Mutations in a nanobody designed against a MarR family regulator

The target was a MarR family transcriptional regulator from Actinomycetes.

Target sequence: MRIARLVRADSSAEIAPHLYSVLTQLEHQPRTATQLADRDRVSGPAMTRTINALQRLDYVSRSADPDDGRHVIVSLTPEGAKTLRRVKRNRDAWMASRLEKLSDQELTVLAEAARILHKIQEE

Starting nanobody, numbered sequentially: QVKLQQSGGGLVQPGGSLRLSCAASESNFSIDDLGWYRQAPGNQRELVATIDSDGNAYYADSVKGRFTISRDNAKNTVYLQMNNLEPGDTAVYYCNLEDFTTPSDYKEYWGQGTQVTVSS

The predicted pose of the binder on its target:
Amino acid sequence: MRIARLVRADSSAEIAPHLYSVLTQLEHQPRTATQLADRDRVSGPAMTRTINALQRLDYVSRSADPDDGRHVIVSLTPEGAKTLRRVKRNRDAWMASRLEKLSDQELTVLAEAARILHKIQEE
Amino acid sequence: QVKLQQSGGGLVQPGGSLRLSCAASESNFSIDDLGWYRQAPGNQRELVATIDSDGNAYYADSVKGRFTISRDNAKNTVYLQMNNLEPGDTAVYYCNLEDFTTPSDYKEYWGQGTQVTVSS
Repeated sequence: MRIARLVRADSSAEIAPHLYSVLTQLEHQPRTATQLADRDRVSGPAMTRTINALQRLDYVSRSADPDDGRHVIVSLTPEGAKTLRRVKRNRDAWMASRLEKLSDQELTVLAEAARILHKIQEE
Repeated sequence: QVKLQQSGGGLVQPGGSLRLSCAASESNFSIDDLGWYRQAPGNQRELVATIDSDGNAYYADSVKGRFTISRDNAKNTVYLQMNNLEPGDTAVYYCNLEDFTTPSDYKEYWGQGTQVTVSS
């Protein structure tokens, strides 16, 4: 948690984490507001506020679900997709600049730590 | 330095089709992100379609189902197929390339623009 917090604070990312989480879920497919809320483990009203904020930024759009008109489908706009790609590349560049300063031994230890953390998250 | 050369465009009747092309020089096209913008007189430039290096395409609501963006990495060319054109599609269209090789200082390159006019 602390390392993830430091990375977000030191990167040139311009998007709050809860907005970013929704954009990443939409990167490859549209989703309903309910699906987004479930995946982020937040309430429906909280997700609605997040989607409203993203829509005001022109990063997402809403449409009616053709299979069930009561459901709202959320999709990335071109501006949202462009912004998401820029944020991801900025975080990668920030991380790469930090890693260049590490010794080979430190990089090996960090790689092992990352594998362990990834394993924990999968379970 | 990347140079973008556009072709296509012109005058078409409502319901007609046009295909825009944009060829890049001196680019690693396979990793770049590409887009098409348009600007009508008196309006701000609008992003209407973008395609990433994996081929995922995104469209503005106003053109969904009518426009298709595609890329040919072997030819360093991005295309915009515009079908069922409407008078509201009248604008100068610009292709765009995003270069992400410089950390925290992304650069954008622009084509020279091509006029599309939809008029009866």

All structures and binding outcomes were computed, and none was checked by experiment.

With Y58D and F100M, predicted binding weakened sharply relative to the starting design, the initial template. Y58 in CDR2 had hydrogen-bonded to the backbone of target E27 and lain against target E27, L76, P78 and A81, while F100 in CDR3 had rested on target R86 and R89. The variant could not be placed reliably. Removing either ring could have been responsible.

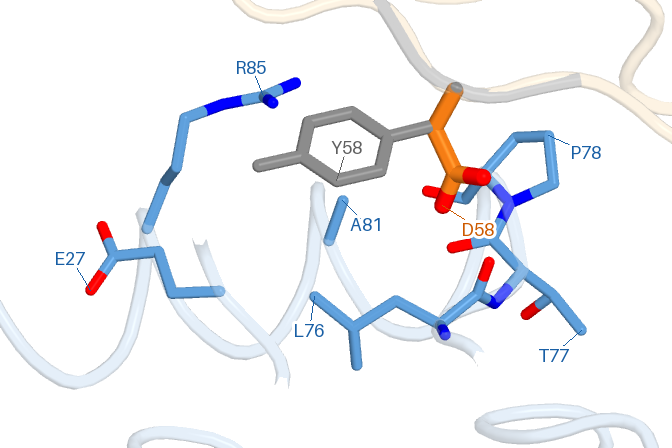
Y58D overlaid on the template's pose near target E27, L76, P78 and A81, with the old side chain gray, the new one orange and target residues blue. In every panel, a dashed line is a polar contact in that particular model; the text counts only contacts that most of the models share.

For T50W, predicted binding showed no clear movement, and the template was retained. T50 in CDR2 had touched target P78 and hydrogen-bonded to target R85. The nanobody now adopted a different pose, with W50 against target R86 and R89. The bulky indole may have found a comparable arrangement along these arginines.

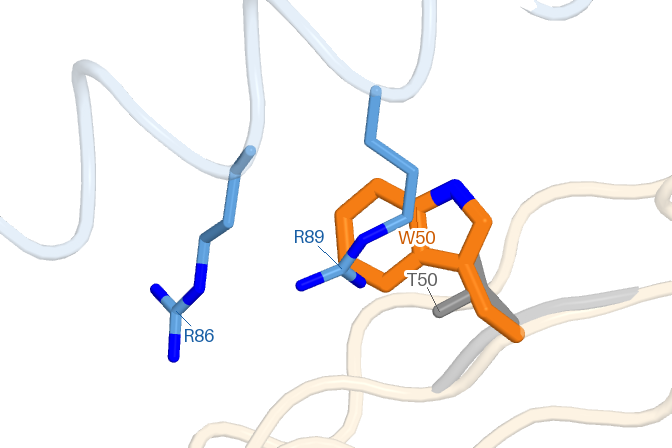
T50W near target R86 and R89, with the template overlaid on the new pose.

The effect of F100Y on predicted binding was strongly detrimental. The contacts of F100 with target R86 and R89 gave way to an uncertain pose. Tyrosine adds only a hydroxyl, which may have been hard to accommodate there, although the contacts did not explain so large a loss.

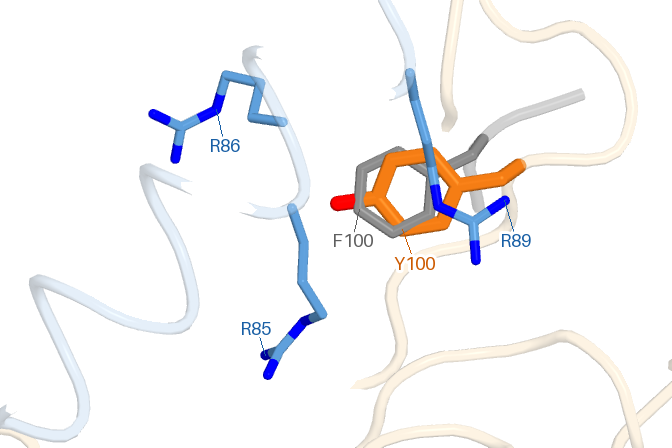
F100Y overlaid on the template's pose near target R85, R86 and R89.

With D33Y, modelled binding fell steeply. D33 in CDR1 had sat against target R85 and formed salt bridges with both R85 and R89, and no dependable pose emerged without it. A large neutral ring probably could not replace a compact carboxylate beside these positive charges.

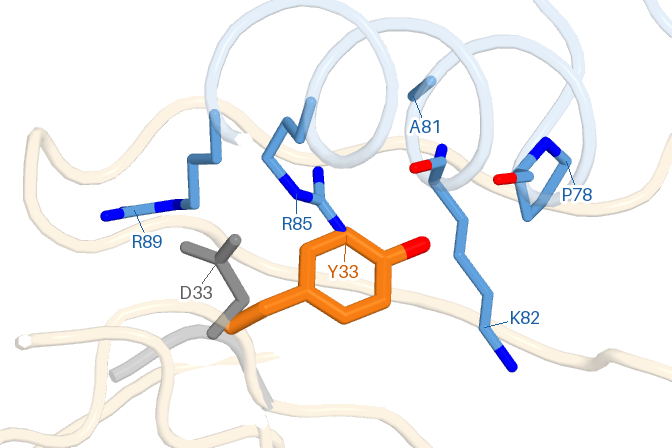
D33Y overlaid on the template's pose near target K82, R85 and R89.

For E98P, the predicted shift in binding was far downward. E98 in CDR3 had lain against target K82, whereas the variant's placement was unresolved. Proline removes an acid from a basic neighborhood and restricts the backbone, and either change might have disturbed the loop.

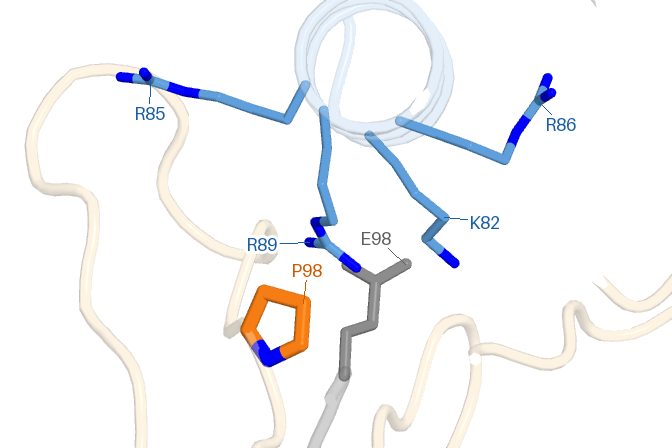
E98P near target K82, R85, R86 and R89.

The effect of D33F and Y58T on computed binding was severely unfavorable, with no trustworthy pose. Phenylalanine could not reproduce the salt bridges of D33 to target R85 and R89, and threonine was probably too short to span the target's E27, L76, P78 and A81 as Y58 had. Their separate costs were unknown.

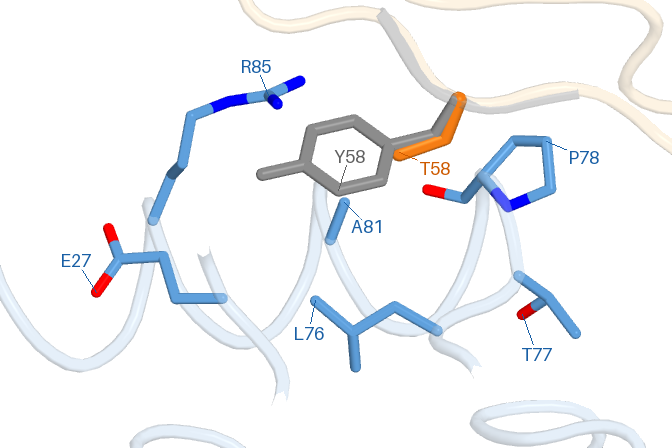
Y58T overlaid on the template's pose near target E27, L76, P78 and A81.

With Y58T and Y106F, predicted binding weakened, and the pose was again uncertain. Y106 in CDR3 had only grazed target R86, whereas Y58 had supplied a hydrogen bond and broad contact around target P78. Shortening residue 58 therefore seemed the likelier cause, though this pair could not establish it.

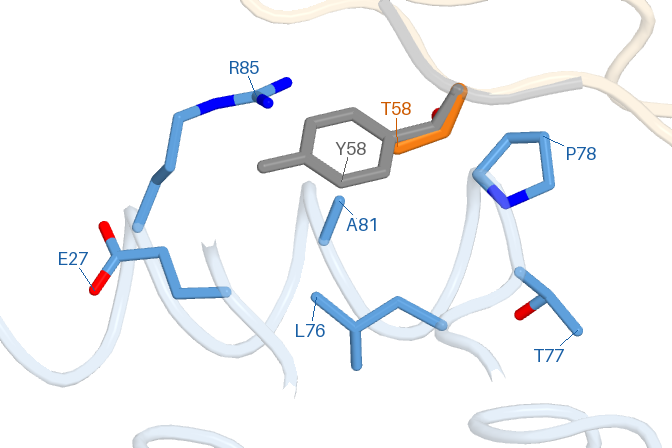
Y58T overlaid on the template's pose beside target E27, L76, P78 and A81.

For T50V and D52Y, both in CDR2, modelled binding moved downward and no orientation was well supported. Valine lacked the hydroxyl with which T50 had bonded to target R85, and tyrosine put a large ring where D52 had touched the same arginine. Lost polar contact or crowding could have contributed.

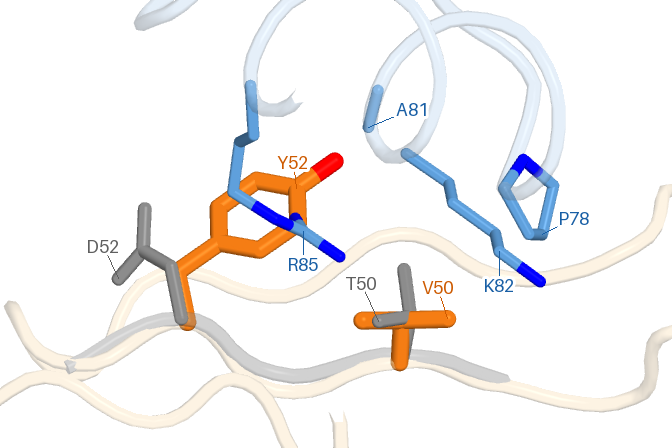
T50V and D52Y overlaid on the template's pose near target P78, A81, K82 and R85.

The effect of Y58K on predicted binding was detrimental, and the complex could not be modelled reliably. Lysine might have been expected to suit acidic target E27, but tyrosine had bonded to that residue's backbone and covered the nonpolar L76, P78 and A81 beside it. Together with the aspartate and threonine variants, this suggested a need for the broad ring. The starting design remained the template.

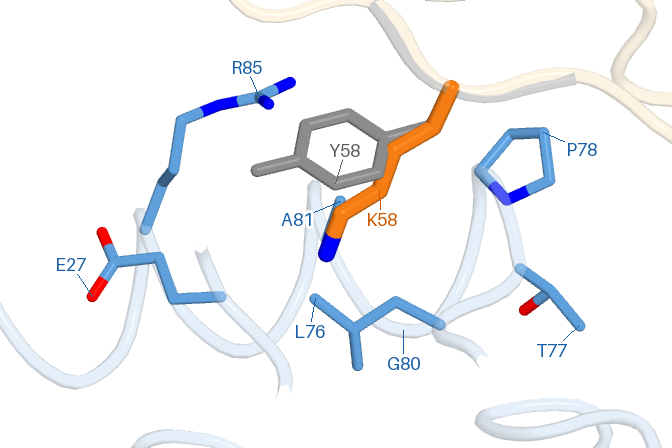
Y58K overlaid on the template's pose near target E27, L76, P78 and A81.

With Y106F alone, predicted binding improved, and this variant became the template. The marginal contact of Y106 with target R86 became firm packing by F106. Nanobody E98 also gained a salt bridge to target K82, while Y58 stopped packing against target E27. Removing the hydroxyl may have let the ring settle along the arginine. The result also implicated Y58T in the earlier paired loss.

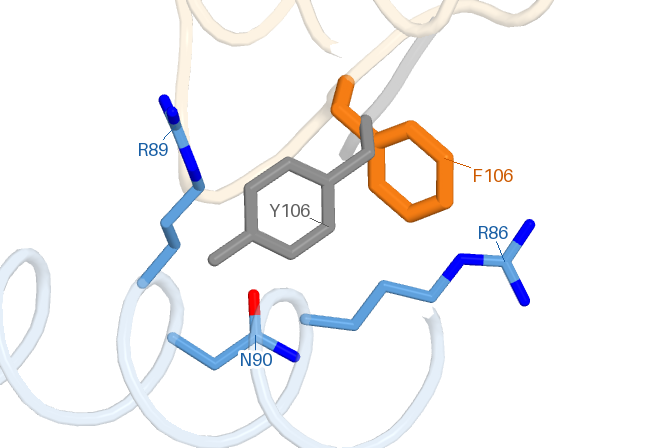
Y106F near target R86, R89 and N90.

For D52F and S104G, computed binding moved upward, and both mutations were carried forward. D52 had contacted only target R85, but F52 extended across target A81, K82 and R85. Nanobody S53 gained a hydrogen bond and D54 a salt bridge to that arginine, while T50 lost its bond to it. In CDR3, a faint contact of S104 with target A93 became an equally faint one of G104 with target N90. The larger change in contacts was in CDR2, but neither mutation was tested alone. The earlier loss with tyrosine at 52 might have reflected its hydroxyl or the accompanying T50V.

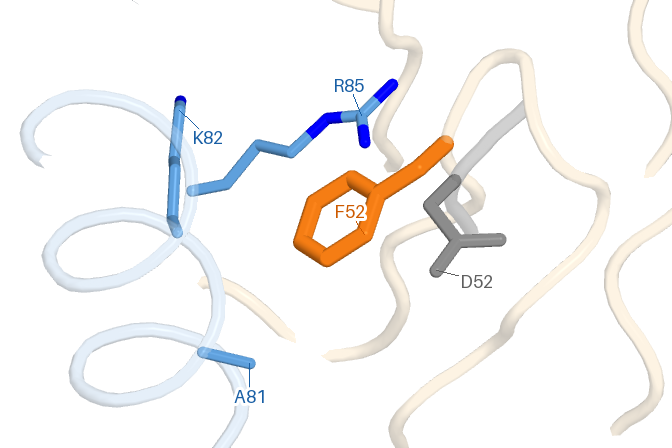
D52F near target A81, K82 and R85.

The effect of F52I on predicted binding was unfavorable, so F52 stayed. Isoleucine kept contact with target R85 but no longer reached target A81 or K82. Nanobody D33 lost its packing against target R85 and its salt bridge to R89, and nanobody D54 lost its bridge to R85. Hydrophobicity alone was apparently insufficient, and the flat ring may also have helped align the neighboring polar contacts.

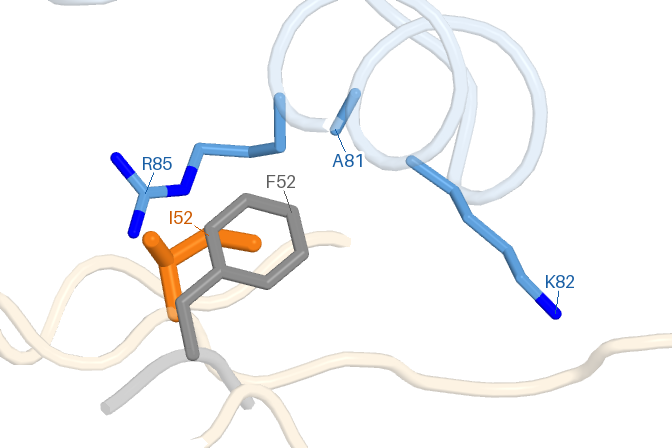
F52I near target A81, K82 and R85.

With G104L and F106E, modelled binding held about steady, and neither was adopted. L104 lay against target N90 and A93, where glycine had hardly made contact. E106 gave up the ring's packing against target R86 and merely brushed N90. Target K82 also lost its hydrogen bond to nanobody N96, its packing with E98 and its salt bridge to E108. The added leucine surface may have offset these losses.

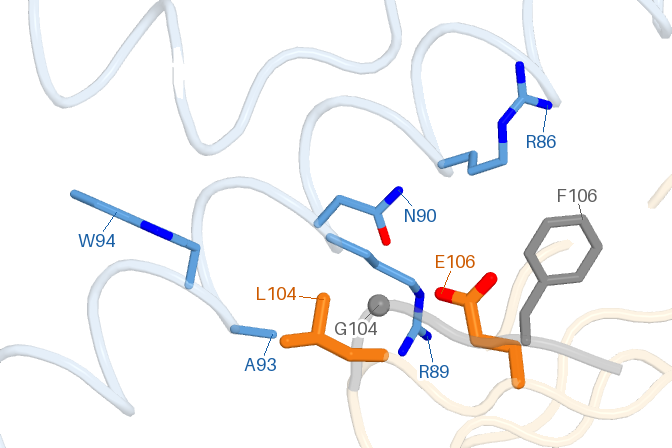
G104L and F106E near target R86, R89, N90 and A93.

For S53V, the direction of predicted binding was downward, and the template was unchanged. S53 in CDR2 had hydrogen-bonded to target R85, which valine scarcely reached. The salt bridges from nanobody D54 to target R85 and from nanobody E108 to target K82 also disappeared. The serine hydroxyl probably helped organize the polar contacts around R85.

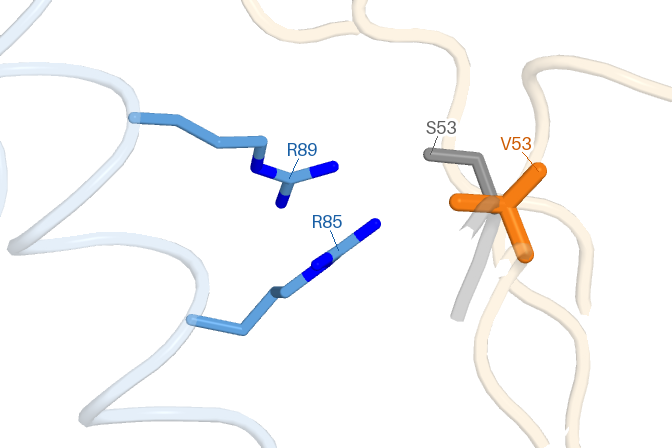
S53V near target R85 and R89.

The effect of E98D and D99E on predicted binding was favorable, and both entered the template. E98 had formed salt bridges with target K82 and R86. The shorter D98 kept the bridge to R86 and still lay against K82, while residue 99 had no persistent target contact before or after. Further along CDR3, F100 gained packing against target N90 and A93, and P103 against target W94. The pair may have reseated the loop while preserving its charge, but the credit could not be divided.

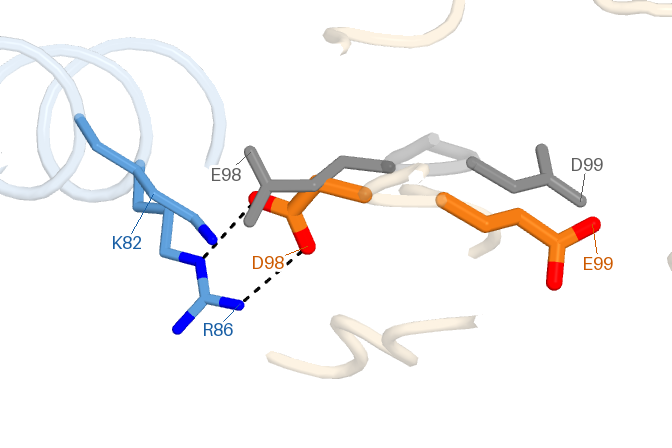
E98D and D99E near target K82 and R86.

With the reversions F52D and F106Y, computed binding weakened, and the template was kept. D52 touched only target R85, giving up A81 and K82. Y106 hydrogen-bonded to and lay against target R86, but lost the contacts F106 had by then made with target R89 and N90. Nanobody S53 and D54 lost their bonds to target R85, and nanobody D98 its packing against target K82. Renewed packing of nanobody Y58 with target E27, and of F100 with target R86, apparently did not compensate.

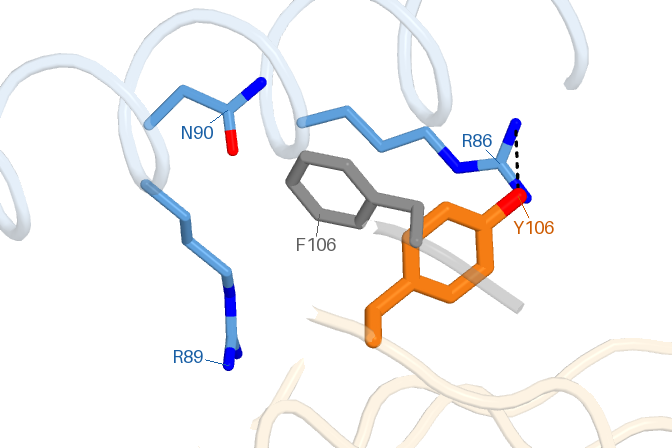
F106Y near target R86, R89 and N90.

The best design overall carried D52F, E98D, D99E, S104G and Y106F. Its predicted binding was far better than that of the starting design, and its interface was modelled with confidence.

Final sequence: QVKLQQSGGGLVQPGGSLRLSCAASESNFSIDDLGWYRQAPGNQRELVATIFSDGNAYYADSVKGRFTISRDNAKNTVYLQMNNLEPGDTAVYYCNLDEFTTPGDFKEYWGQGTQVTVSS

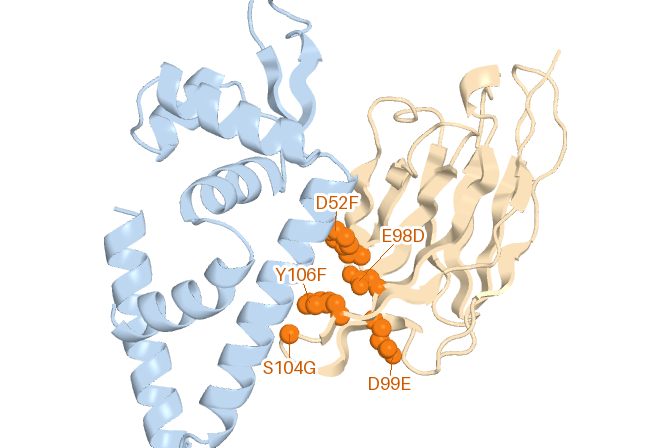
The final complex, with the target pale blue, the nanobody pale orange and side chains differing from the start as orange spheres.

Overall, the predictions favored acids and ring-shaped side chains along the target's helical surface from P78 to W94. The basic target residues K82, R85, R86 and R89 were met by acids at nanobody positions 33, 54, 98 and 108, supported by hydrogen bonds from Y37, S53, N96 and the I31 backbone. Tyrosine suited position 58, covering target L76, P78 and A81 and bonding to the E27 backbone. Phenylalanine was preferred at 52, across target A81, K82 and R85, and at 100 and 106, which together covered target R86, R89, N90 and A93.

The predictions disfavored aromatics in place of D33, proline at 98, valine at 53, isoleucine at 52, the smaller or charged replacements tried at 58, and tyrosine rather than phenylalanine at 100 or 106. Tryptophan at 50 and the L104 and E106 pair were tolerated without predicted gain.